# Binding around a tryptophan on a phage head-tail adaptor

A tryptophan sits on a loop of our target, a bacteriophage head-tail adaptor from Clostridium, offering a broad ring for packing and an NH for hydrogen bonding. Facing it is a 72-residue minibinder.

The target's sequence: MFSYFYNKEVYTITKTKVKNDLGQLVESYSKDKSFKADIQSLTEKSMTRTWGRNLEATLEMYTDIALKVDDIVLYNNETYVIEARVNWDSYSIYALKECDINVTK

The starting binder: SKYEEEIKKLVYELPHDFSSLILKNPDDKEIKKIKDDLLKIMEKALKKGDKESLDELEKVRPIVEEIVKKNQ

That tryptophan is the target's Trp88, and two binder helices meet it. They also reach the target's N-terminal aromatic patch (Phe2, Tyr4, Phe5) and a polar surface around its Asp38 and Glu60. Every structure and every effect of a mutation here is computed, not measured. Each round mutates the running best, initially the starting binder, and is judged against it.

## The aromatic patch and its neighbors

The binder's Leu46 lies against the target's Phe2, Tyr4 and Phe5, while its Asp36 sits near the like-charged target Asp89. What would you expect Asp36→Asn/Leu46→Ser to do to binding, if anything? The prediction is weaker binding, with no reliable pose. Small, polar serine probably covers the rings poorly, though the two mutations are not tested separately.

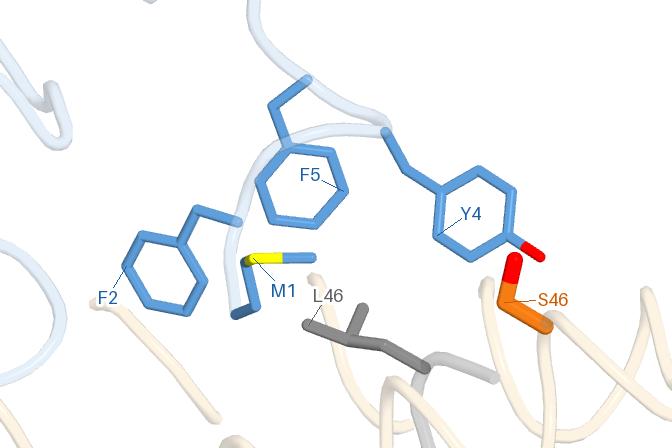
Leu46→Ser, overlaid on the earlier pose near target Met1, Phe2, Tyr4 and Phe5, with the old side chain gray, the new orange and the target's residues blue. In every panel, a dashed line is a polar contact in that particular model; the text follows the consensus of the predictions, so the two can differ.

Along the same helix as Leu46, the binder's Leu39 rests on target Tyr91. Does Leu39→Gly/Leu46→Val compromise recognition of the target? Yes, predicted recognition suffers, and the binder cannot be placed with confidence. Both mutations remove hydrophobic surface, and glycine may also loosen the helix.

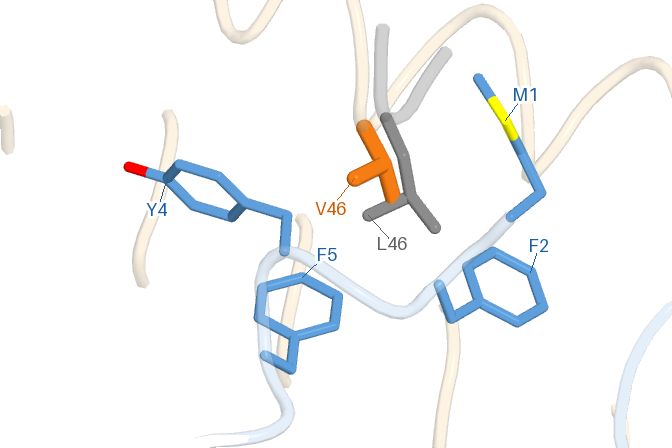
Leu46→Val beside target Met1, Phe2, Tyr4 and Phe5.

The binder's Val11, Leu39 and Met42 touch the target's Phe2, Tyr91 and Trp88, respectively. What does Val11→Leu/Leu39→Asn/Met42→Arg do to the strength of the complex? It weakens the modelled complex and leaves its geometry uncertain. Placing polar or charged groups where two hydrophobic side chains met rings is a plausible cause.

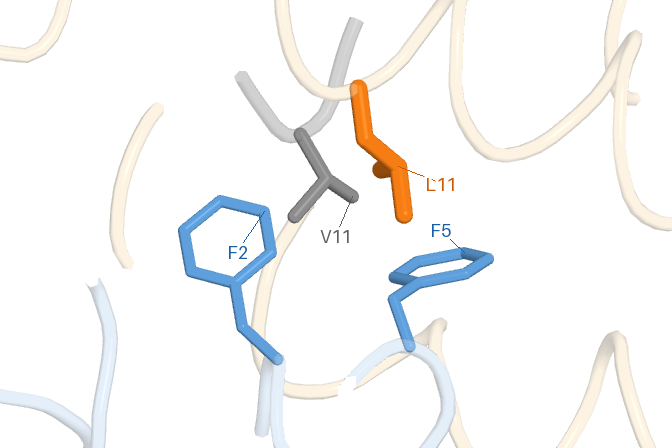
Val11→Leu beside target Phe2 and Phe5.

The binder's Glu4 has no steady partner, its Asp17 forms a salt bridge with target Arg49, and its Leu46 covers the aromatic patch. How would you rate Glu4→Met/Asp17→Glu/Leu46→Ile: helps, hurts or neutral? It helps predicted binding and becomes the running best.

Met4 now reaches target Tyr4 and Phe5, Glu17 keeps the bridge, and Ile46 holds the patch while adding target Met1. Target Asp38 also gains a salt bridge from binder Lys8 and packing from binder Tyr12. Fuller hydrophobic coverage may explain the gain, but no single mutation can claim it.

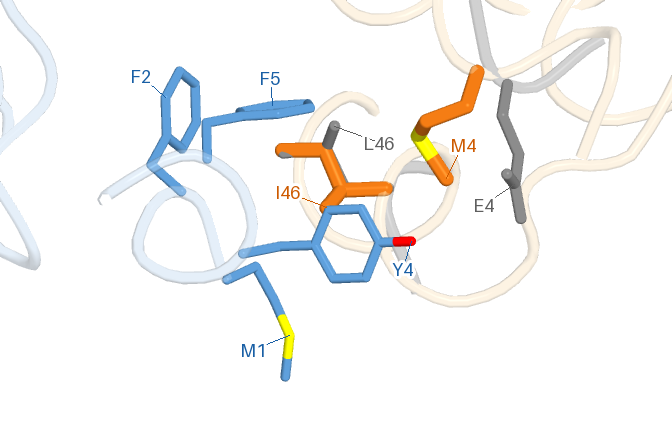
Leu46→Ile and Glu4→Met with target Met1, Phe2, Tyr4 and Phe5.

In this design, binder Met42 touches both Phe2 and Trp88 of the target. Could Met42→Arg alone give the binder a tighter hold? No, the predicted hold is far looser, and no dependable pose emerges. Arginine can stack on aromatic rings, but here the cost of burying its charge probably outweighs that attraction.

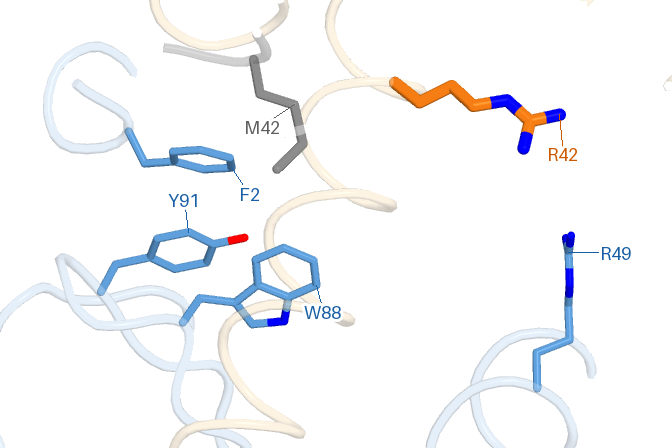
Met42→Arg, overlaid on the earlier pose, with target Phe2, Arg49, Trp88 and Tyr91.

Binder Tyr12 lies against target Phe5, Asp38, Gln40 and Tyr62, hydrogen-bonding to the aspartate. If the Tyr12→Ile variant were built, would it beat the running best? Probably not; it is predicted to fall short. Ile12 keeps only target Gln40 and Tyr62, and binder Ile46 loses target Met1. The tyrosine's reach and hydroxyl seem to suit this border between aromatic and polar surfaces.

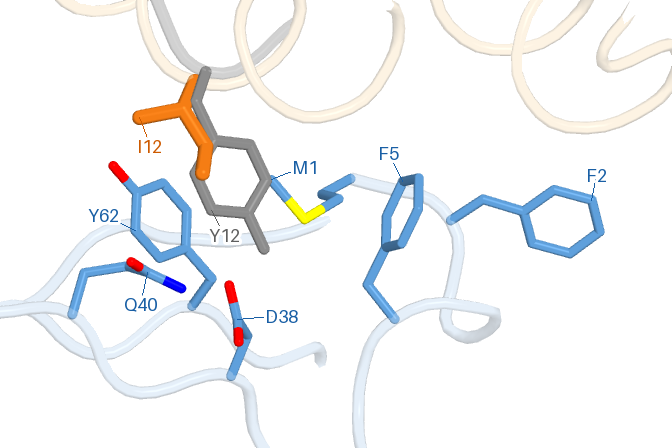
Tyr12→Ile with target residues including Phe5, Asp38, Gln40 and Tyr62.

Binder Val11 touches target Phe2 and Phe5, while Asn25, in a binder loop, makes no lasting contact. What effect, if any, would you expect from Val11→Leu/Asn25→Tyr? Predicted binding strengthens, and both mutations are carried forward.

Leu11 meets the same rings, and Tyr25 finds no steady partner. Binder Lys8 even loses its salt bridge, and binder Tyr12 its packing against target Phe5 and Asp38. Leucine may fill the space better or favor the helix, but the contacts do not explain the gain.

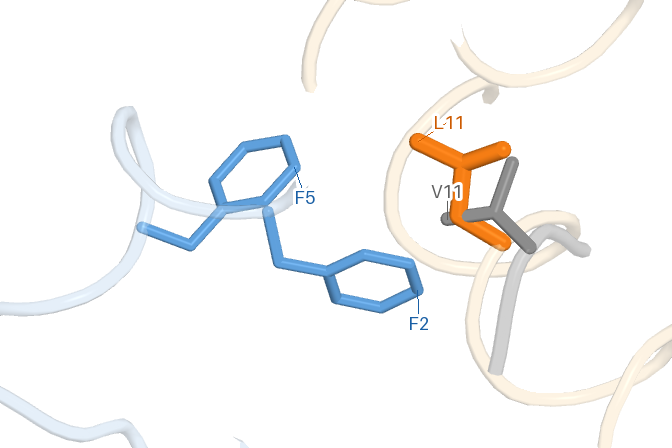
Val11→Leu next to the target's Phe2 and Phe5.

## Around the tryptophan loop

Binder Leu23 rests on target Trp51 and Val86, binder Met42 on target Met1 and Trp88, and binder Glu43 on that same Met1. Does Leu23→Phe/Met42→Trp/Glu43→Arg compromise recognition? Yes, severely in the prediction, which yields no trustworthy arrangement. Two bulkier rings may crowd the interface, although the charge reversal could contribute.

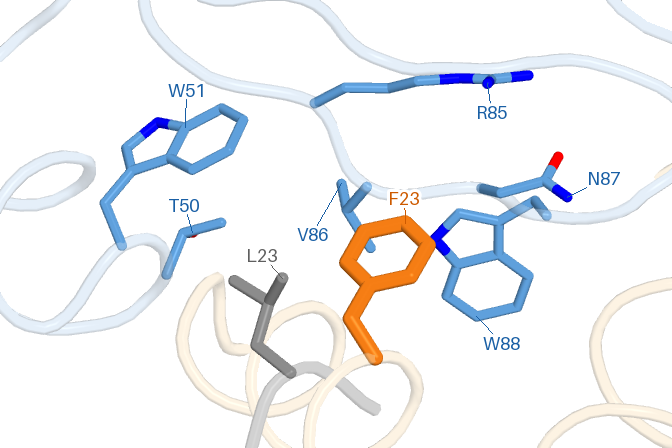
Leu23→Phe, overlaid on the earlier pose, with target residues including Trp51, Val86 and Trp88.

Return to binder Leu39, against target Tyr91. What does Leu39→Glu do to the strength of the complex? It is predicted to weaken it. Glu39 leaves the tyrosine for target Trp88 and Asp89, hydrogen-bonding to target Ser90 and to the backbone of Asp89 and Ser90. Contacts appear elsewhere too, yet these gains apparently cannot repay the lost hydrophobic contact and a negative charge beside the aspartate.

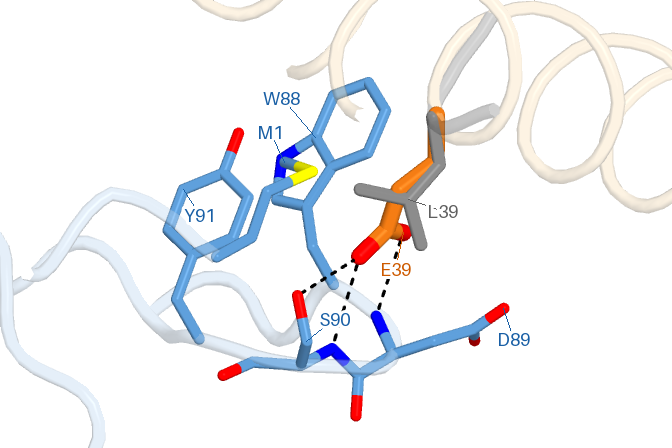
Leu39→Glu with target Met1, Trp88, Asp89, Ser90 and Tyr91.

Binder Leu23 and Met42 each touch a target tryptophan, and binder Ile46 covers target Met1, Phe2 and Tyr4. Is Leu23→Ala/Met42→Asp/Ile46→Leu helpful, harmful or neutral? It is very harmful to predicted binding, and the pose is unresolved. Given the earlier arginine result, a charge at binder position 42 is a natural suspect, though alanine also gives up packing surface.

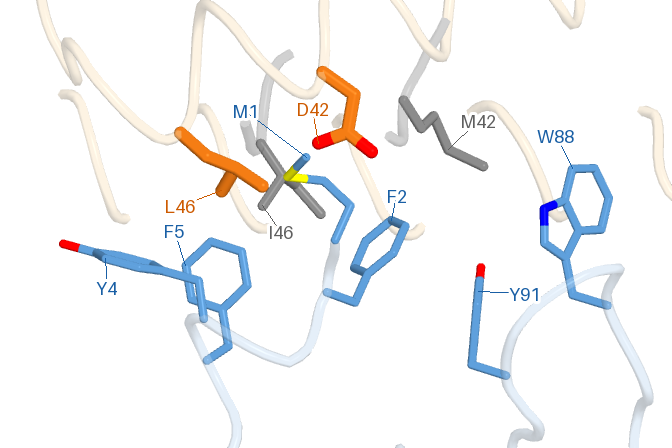
Ile46→Leu and Met42→Asp with target Met1, Phe2, Tyr4, Phe5, Trp88 and Tyr91.

Binder Leu38 leans on target Trp88. Could Leu38→Phe tighten the hold? No, the computed hold is looser. Phe38 still meets the tryptophan, binder His16 gains hydrogen bonds to target Ser46 and Thr50, and binder Met42 reaches target Phe2. These contacts leave the decline unexplained; perhaps a rigid ring fits less comfortably than leucine.

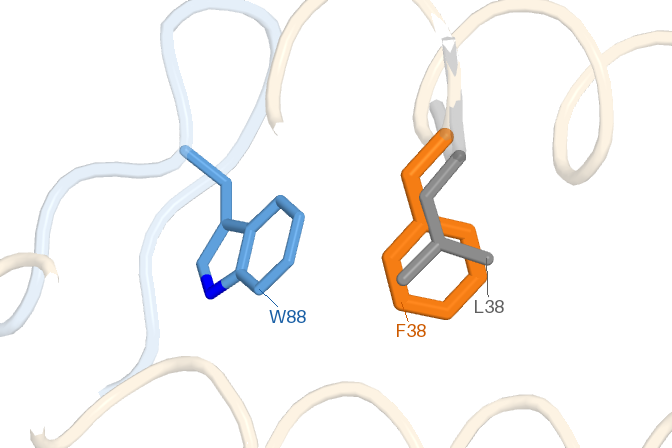
Leu38→Phe beside target Trp88.

With binder Leu38 still on the tryptophan, consider also binder Lys8, which lies against target Phe5. Would a Lys8→Val/Leu38→Met variant outdo the running best? Probably not; it falls far short in the prediction, with no credible placement. Valine lacks lysine's reach and methionine is more flexible than leucine, so either could be responsible.

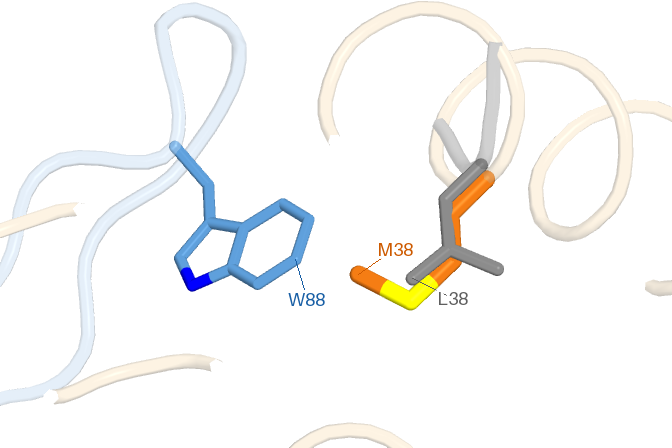
Leu38→Met, overlaid on the earlier pose, beside target Trp88.

## The polar contacts and the first helix

Binder Tyr12 now touches target Phe2 and Tyr62 and hydrogen-bonds to target Asp38. Binder Lys35 lies along target Trp88 and pairs with the neighboring Asp89. What would you expect of Tyr12→Ile/Lys35→Phe? Predicted binding is much weaker, and no clear pose survives. Ile12 has already proved unfavorable alone, and removing the lysine's charge probably compounds the loss.

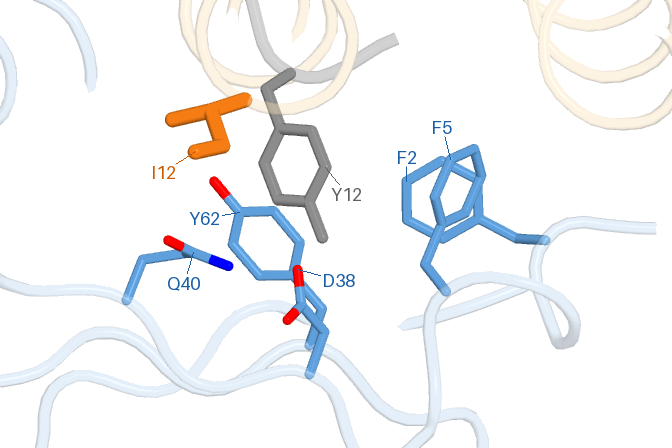
Tyr12→Ile with target Phe2, Phe5, Asp38, Gln40 and Tyr62.

Binder Ser20 touches target Thr50, and binder Ile22 meets target Val86 and Trp88. Does Ser20→Asn/Ile22→Leu compromise recognition? No, predicted recognition is about the same, and the running best stays. Leu22 keeps both partners, while Asn20 adds a hydrogen bond to the threonine's backbone. Such a bond may earn little if it merely replaces one to water.

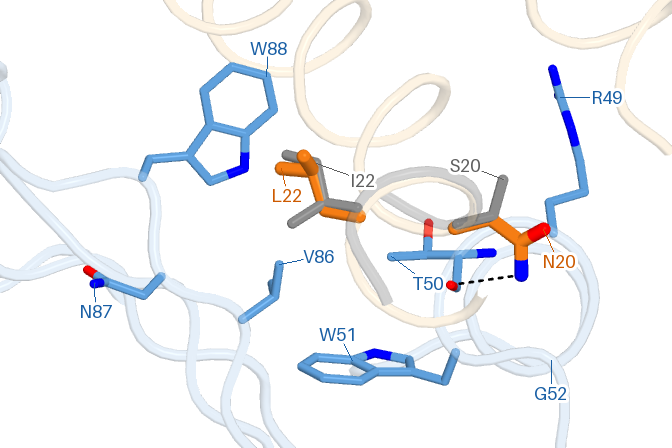
Ile22→Leu and Ser20→Asn with target residues including Thr50, Val86 and Trp88.

Binder His16 nestles against target Thr50 and Glu60, with hydrogen bonds to target Glu60 and Tyr62 and a backbone hydrogen bond to the threonine. Binder Lys35 still spans target Trp88 and Asp89. What does His16→Ser/Lys35→Ile do to the complex? It greatly weakens the modelled complex, leaving the binder's position in doubt. Serine is probably too short for the histidine's network, and isoleucine cannot form a salt bridge; their shares of the loss are unknown.

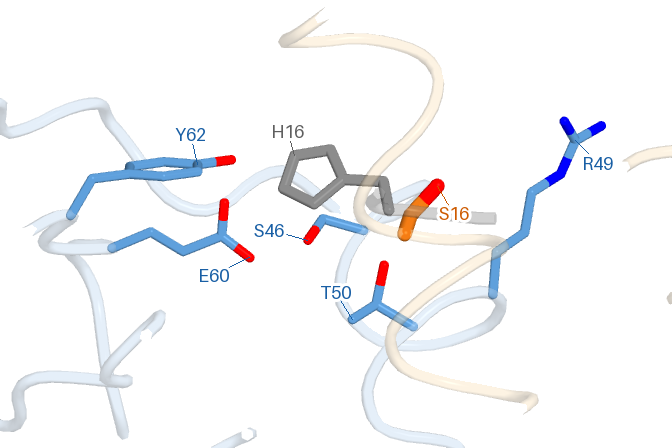
His16→Ser, overlaid on the earlier pose, with target Ser46, Arg49, Thr50, Glu60 and Tyr62.

Leu14, on the binder's first helix, has no consistent contact with the target. How would you rate Leu14→Ile: helps, hurts or neutral? It helps predicted binding and joins the running best. Ile14 has no steady target partner either, so the contacts offer no explanation. A shift in the binder's internal packing is one possibility.

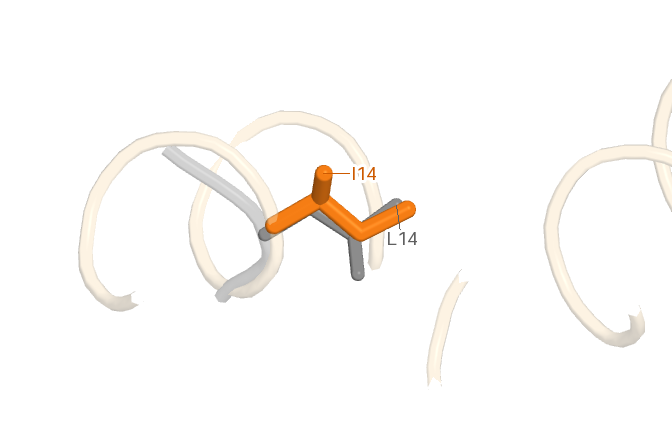
Leu14→Ile, with no target residue near enough to draw.

## The acidic edge of the loop

On the binder's second helix, Asp36 sits near target Asp89, and Asp37 has no regular partner. Could Asp36→Lys/Asp37→Leu give a tighter hold? Yes, the predicted hold is tighter, and both mutations are kept.

Lys36 forms a salt bridge with target Asp89, and binder Lys35 gains a hydrogen bond to the backbone of target Asn87. Turning repulsion into attraction is the likeliest reason, although Leu37, still without steady target contact, may stabilize the helix.

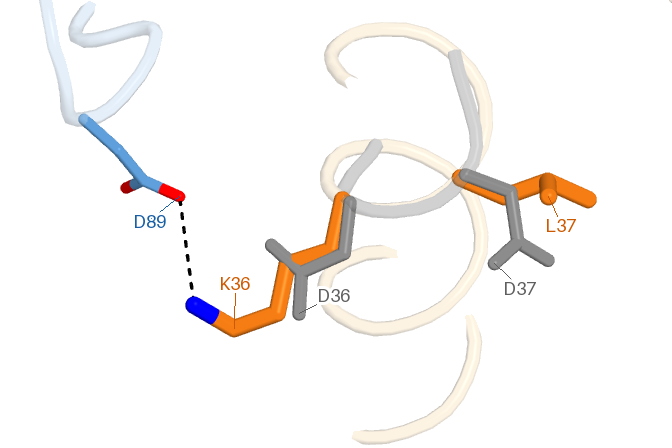
Asp36→Lys and Asp37→Leu with target Asp89.

Binder Lys35 now engages target Asn87, Trp88 and Asp89, while binder Glu43 touches target Met1. If built, would Lys35→Gln/Glu43→Ser beat the running best? Probably not; its computed binding falls short. Gln35 keeps the backbone bond and tryptophan contact, and Ser43 still touches the methionine. However, the salt bridge from position 35 disappears, as does binder His16's hydrogen bond to target Ser46, and those losses plausibly account for the decline.

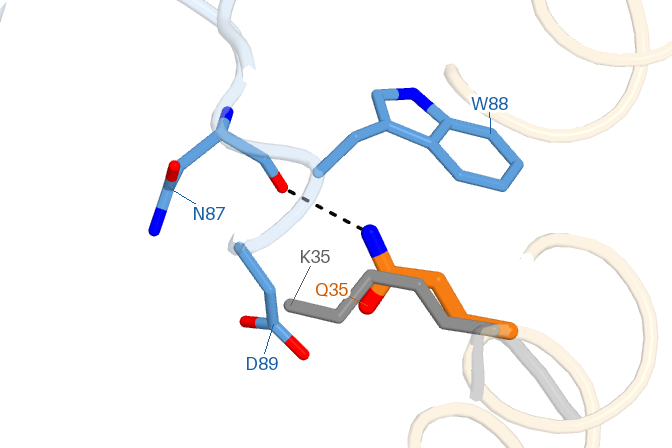
Lys35→Gln with target Asn87, Trp88 and Asp89.

## The whole interface

The best design carries Glu4→Met/Val11→Leu/Leu14→Ile/Asp17→Glu/Asn25→Tyr/Asp36→Lys/Asp37→Leu/Leu46→Ile. It is predicted to bind far better than the starting binder, and its interface is modelled with confidence.

Its sequence: SKYMEEIKKLLYEIPHEFSSLILKYPDDKEIKKIKKLLLKIMEKAIKKGDKESLDELEKVRPIVEEIVKKNQ

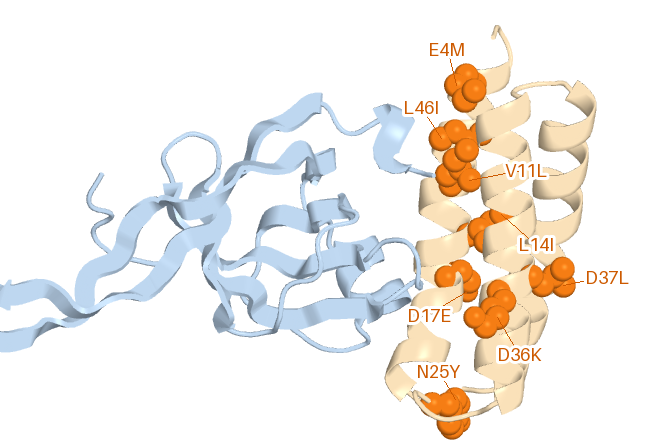
The final complex, with the target pale blue, the binder pale orange and side chains that differ from the start as orange spheres.

So what does this target want? Around its Trp88, the predictions favor a close-fitting hydrophobic cradle of binder Pro15, Phe18, Ile22, Leu38 and Met42, with a hydrogen bond from binder Ser19. Binder Leu23 and Leu39 extend that surface to target Trp51, Val86 and Tyr91. Over the aromatic patch, they favor the aliphatic surfaces of binder Met4, Leu11 and Ile46, together with the long chain of Lys8.

For the polar surface, the predictions favor binder Tyr12 and His16, whose side chains both pack and hydrogen-bond. Opposite target Asp89, they favor positive charge at binder positions 35 and 36.

They disfavor charge at binder position 42, an acid at 39, phenylalanine at 38 and isoleucine at 12. Smaller side chains at 46 also look unfavorable, though they appear only alongside other mutations. Extra hydrogen bonds alone do not guarantee better predicted binding when shape or charge is mismatched.